# Minibinder variants against a helix-turn-helix transcriptional regulator

The target is a helix-turn-helix transcriptional regulator from Bacillales.

Target sequence: MNLSDRNENGPLTEAFYYILLSLYPGPAHGYGIMQVIEQMSSGRVHVGAGTLYTALNSLLGKKWIENAPTPESTDARRKMYAITEAGRLAAEAEMNRLEELLRNGRKMTASREGL

Starting binder sequence: SQEELIEIHFNIAHEFFKLQVKKGIITQDELYDIFNIAFVGFPKAIAKKSAQGFLDFLVENFPKFAKEFEKFNKEKMAEIEAQ

All structures and mutational effects described here come from computation, and none has been measured in the laboratory.

## H14V and F39I

The starting design is the first template, and this variant changes two of its residues. H14, in binder helix 1, packs against target Y31 and hydrogen-bonds to it, while F39, in helix 2, lies among target G30, M34, A49, L52 and L56. The variant is predicted to bind worse and is set aside. It cannot be placed reliably on the target. Valine cannot make the histidine's hydrogen bond and isoleucine lacks the ring's reach, so either mutation could be responsible.

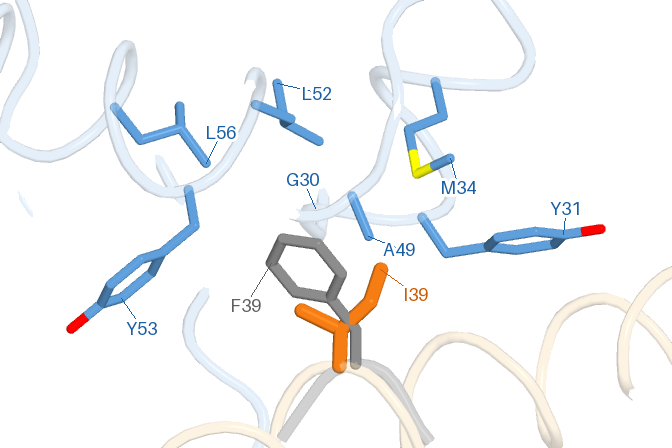
F39I, laid onto the template's pose, with the old side chain in gray, the new one in orange and target G30, Y31, M34, A49, L52, Y53 and L56 in blue. Dashes in these pictures mark polar contacts in a single prediction; the text goes by what most predictions agree on, which may be fewer bonds.

## E7L

Binder E7, in helix 1, rests against target G48 and A49 and hydrogen-bonds to the backbone of A49 and G50. With leucine in its place, predicted affinity falls, and the template is kept. No dependable pose emerges. The glutamate probably accepts bonds from exposed backbone NH groups at the start of a target helix, which a hydrocarbon side chain cannot do.

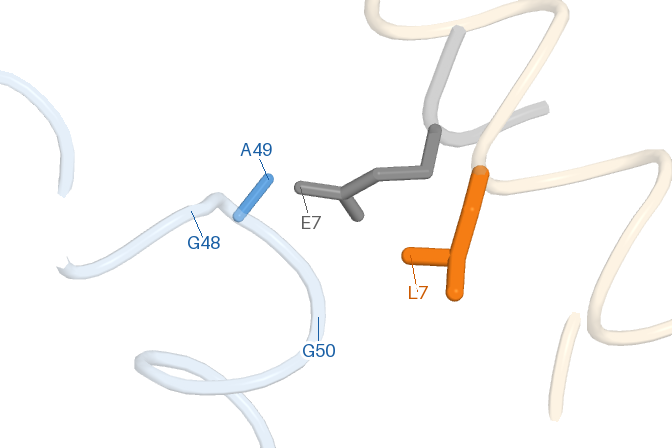
E7L beside target G48, A49 and G50.

## F35M

In binder helix 2, F35 leans on target Y31. The methionine variant is predicted to bind better and becomes the template. M35 still touches Y31, while binder N36 gains packing and a backbone hydrogen bond with that tyrosine, and binder F39 reaches target Y53. A flexible chain may fit beside Y31 more easily than a rigid ring, letting its neighbours settle closer.

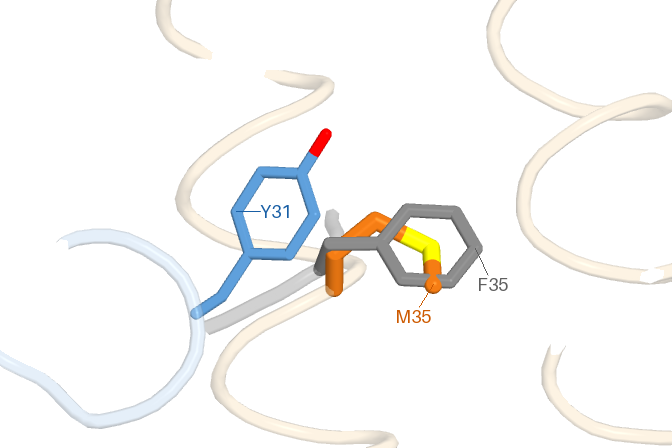
F35M next to target Y31.

## I46M

Binder I46, further along helix 2, has no lasting contact with the target. Methionine here leaves predicted affinity about the same, so the template does not change. The longer side chain reaches target Y53, but binder E7 stops packing against target A49. The gain and loss may cancel, or both may be minor.

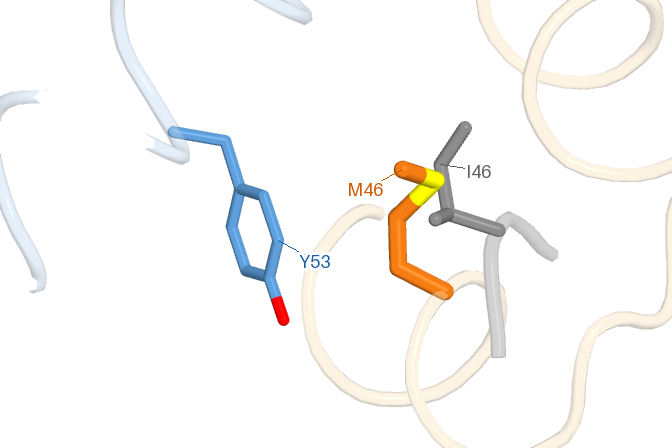
I46M with target Y53.

## L31V and F39S

Both mutations fall in binder helix 2, where L31 only grazes target Y31 and F39 contacts target G30, A49, L52, Y53 and L56. Predicted affinity falls steeply, and neither mutation is retained. The modelled pose is too uncertain to interpret. Leaving a small polar serine against a largely nonpolar patch seems the likelier cause, although a contribution from L31V cannot be excluded.

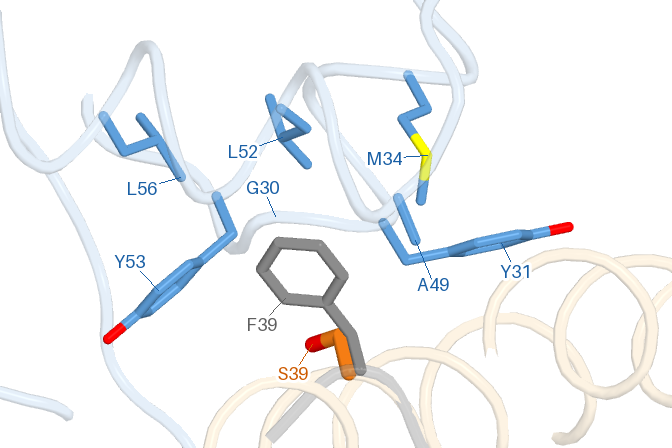
F39S amid target G30, Y31, M34, A49, L52, Y53 and L56.

## N36F

Binder N36, in helix 2, touches target H29 and Y31 and forms hydrogen bonds with the backbone of G30 and Y31. The phenylalanine variant is predicted to bind worse, so asparagine stays. The ring gives up those bonds and lies against target H29, R77 and R78, while binder Y32 gains packing and a hydrogen bond with H29. A bulky nonpolar group may be hard to accommodate beside this stretch of polar backbone.

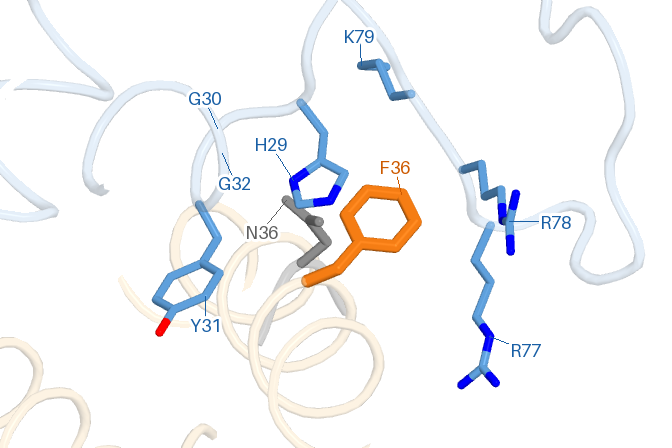
N36F with target H29 through G32 and R77 through K79.

## I37V

I37 of binder helix 2 meets R77 in a target loop. Shortening it to valine makes no appreciable difference to predicted binding, and the template keeps isoleucine. V37 still contacts R77, and binder Y32 now touches target H29. The extra carbon of isoleucine appears to contribute little.

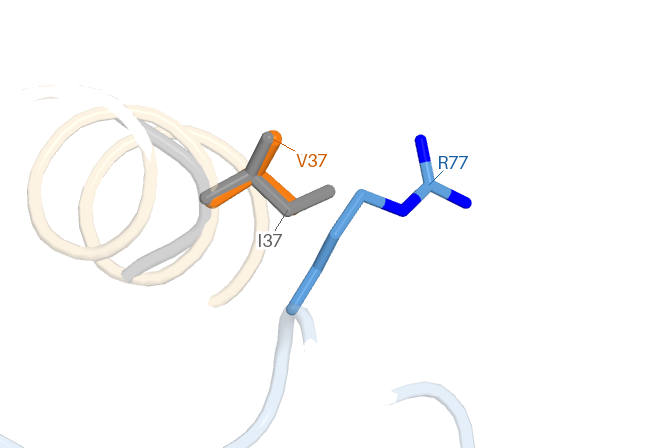
I37V beside target R77.

## Y32M

This mutation replaces a tyrosine in binder helix 2 that sits against target Y31. Predicted affinity holds roughly level, and the variant is not adopted. M32 preserves the contact, and binder D33 picks up one with target R78. An aromatic ring therefore seems unnecessary for covering this part of Y31.

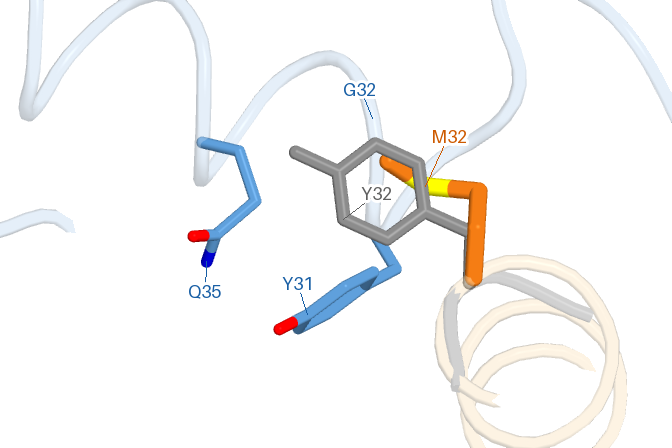
Y32M near target Y31, G32 and Q35.

## M35I

Binder M35, introduced earlier, packs against target Y31. Changing it to isoleucine lowers predicted affinity, so methionine remains. I35 touches target Y31 and A49, but the binder shifts. Its E7 loses packing with target A49 and the backbone bonds to A49 and G50, instead touching G50 and T51 and hydrogen-bonding to T51. Isoleucine branches close to the backbone, and that bulk may push the binder out of its preferred position.

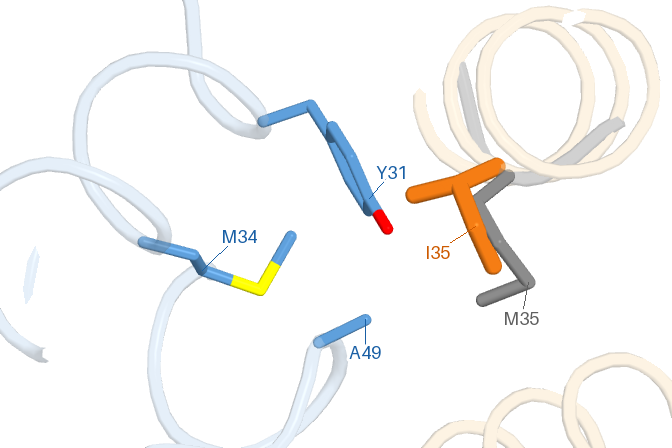
M35I with target Y31, M34 and A49, the old binder laid onto the new pose.

## F10W and I46M

Binder F10, in helix 1, contacts target M34 and A49, whereas I46 in helix 2 has no steady partner on the target. The double mutant is predicted to bind better, and both mutations enter the template. W10 keeps the old contacts and adds target Y31, M46 reaches target Y53, and binder E7 loses its packing against A49. Because I46M alone is neutral on the same template, the broader tryptophan ring probably supplies the gain, though the two may act together.

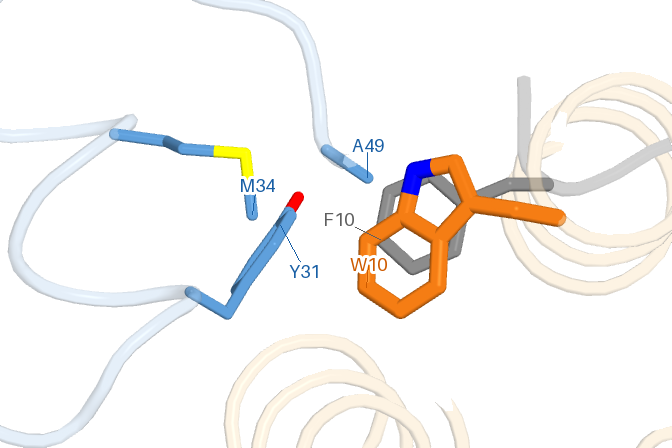
F10W against target Y31, M34 and A49.

## F42E

In binder helix 2, F42 covers target A49, G50 and Y53. The glutamate variant is predicted to bind far worse and is discarded. E42 makes no persistent target contact, and binder M46 loses Y53, although binder E7 gains a contact with target G48. Alanine and glycine offer a shallow surface that probably suits a flat ring and does little to compensate a charged group for leaving water.

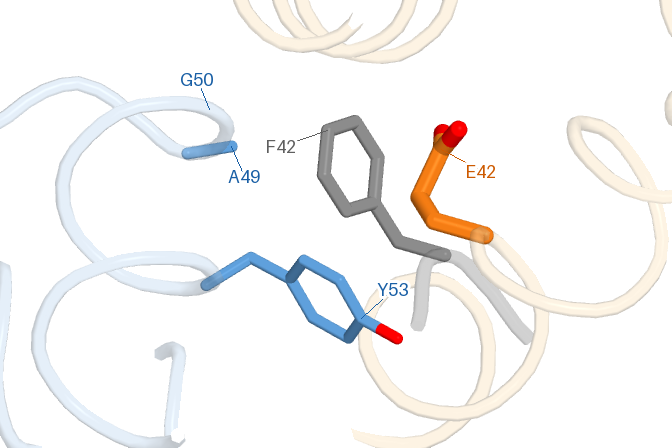
F42E with target A49, G50 and Y53.

## V40Y

Binder V40, in helix 2, touches A76 and R77 of the target loop. With tyrosine, predicted binding is essentially unchanged, and valine is retained. Y40 meets the same residues despite its size, which suggests that there is spare room here but little to gain by filling it.

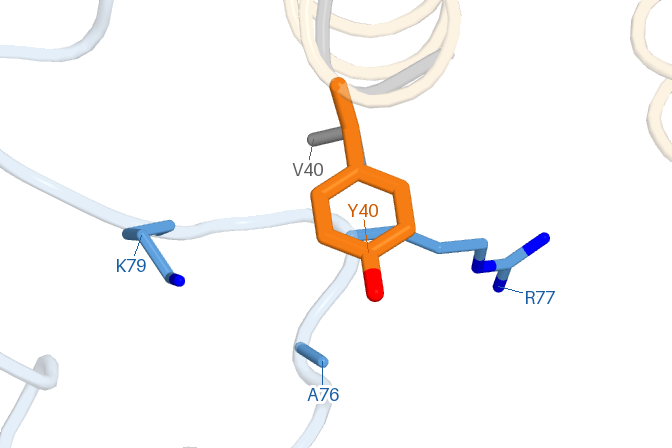
V40Y beside target A76, R77 and K79.

## N36G

In the current template, binder N36 packs against target H29 and Y31 and hydrogen-bonds to the backbone of Y31 and G32. The glycine variant is predicted to bind about as well, and the template stands. G36 only brushes the target, and binder W10 loses Y31. However, binder Y32 gains packing and a backbone hydrogen bond with target H29, and binder V40 reaches target R78, which may compensate. The earlier N36F penalty thus more likely reflects bulk than lost hydrogen bonds.

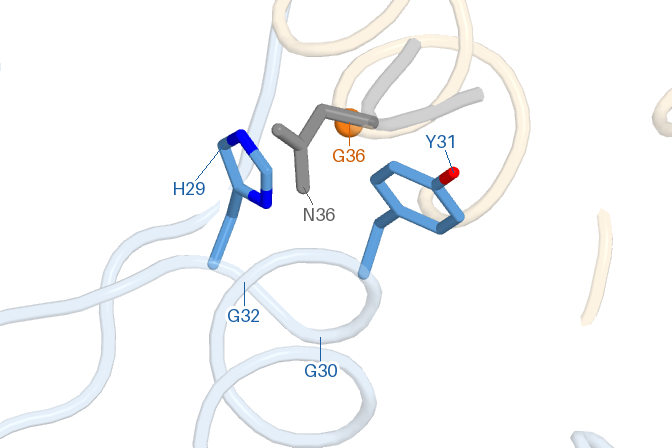
N36G alongside target H29, G30, Y31 and G32.

## P43Q

Binder P43 lies within helix 2 and contacts target Y53. On mutation to glutamine, predicted affinity rises sharply, and this variant becomes the template. Q43 keeps the Y53 contact and hydrogen-bonds to Y81 on a target strand. Binder F57, in helix 3, now touches target R77, while binder F42 loses Y53. The new bond is a plausible source of the gain, and replacing proline may also regularize the helix by restoring a backbone NH group.

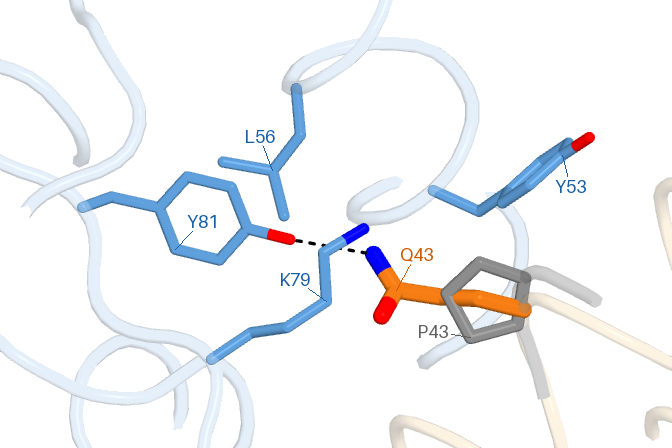
P43Q with target Y53, L56, K79 and Y81.

## F39M

Binder F39 is seated among target G30, M34, A49, L52 and L56. Methionine in its place gives a variant predicted to bind worse, so phenylalanine is kept. M39 holds G30, A49 and L52 but misses M34 and L56, and binder F57 loses target R77. Hydrophobicity alone appears insufficient, as the patch seems to call for the breadth of a ring.

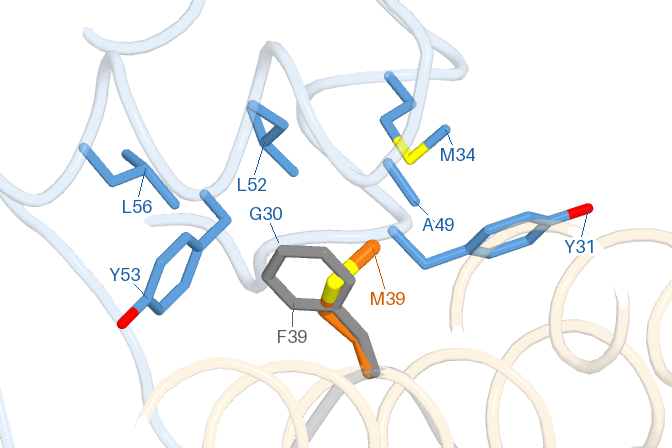
F39M amid target G30, Y31, M34, A49, L52, Y53 and L56.

## Y32F

Binder Y32 rests on target Y31 and G32, and this mutation removes only its hydroxyl. Predicted affinity scarcely moves, leaving the template as it is. F32 makes the same contacts, so the hydroxyl looks dispensable, in agreement with Y32M.

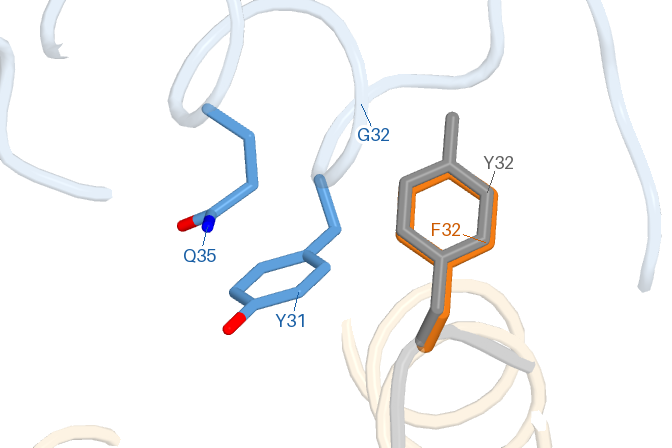
Y32F near target Y31, G32 and Q35.

## The design with F10W, F35M, P43Q and I46M

The best design overall carries these four mutations. It is predicted to bind far better than the starting design, and its interface is modelled with confidence.

Final binder sequence: SQEELIEIHWNIAHEFFKLQVKKGIITQDELYDIMNIAFVGFQKAMAKKSAQGFLDFLVENFPKFAKEFEKFNKEKMAEIEAQ

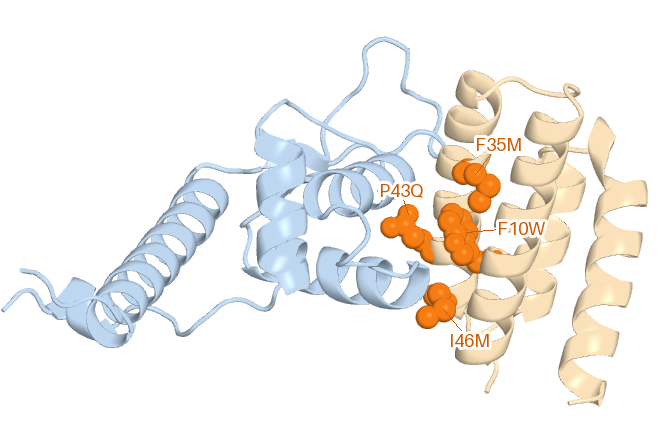
The final complex, with the target in pale blue, the binder in pale orange and the side chains that differ from the start as orange spheres.

## What the target wants from a binder

The predictions favor an aromatic core over the target's helical surface. Binder F39 spans target G30, M34, A49, L52 and L56, binder F42 covers target A49 and G50, and binder W10 bridges target Y31, M34 and A49. Beside target Y31, binder position 35 does better with flexible methionine than with phenylalanine or isoleucine.

Around this core, they favor polar side chains with specific partners: binder E7 for the target backbone at A49 and G50, and binder Q43 for target Y81. Binder H14 hydrogen-bonds to target Y31, and binder N61 to target R77, but no variant isolates either contribution. Binder positions 32, 37, 40 and 46 tolerate the replacements tried, and position 36 accepts asparagine or glycine.

The choices to avoid, according to the predictions, are a smaller nonaromatic side chain at binder position 39, a negative charge at 42, leucine at 7, a bulky ring at 36, branching near the backbone at 35 and proline at 43.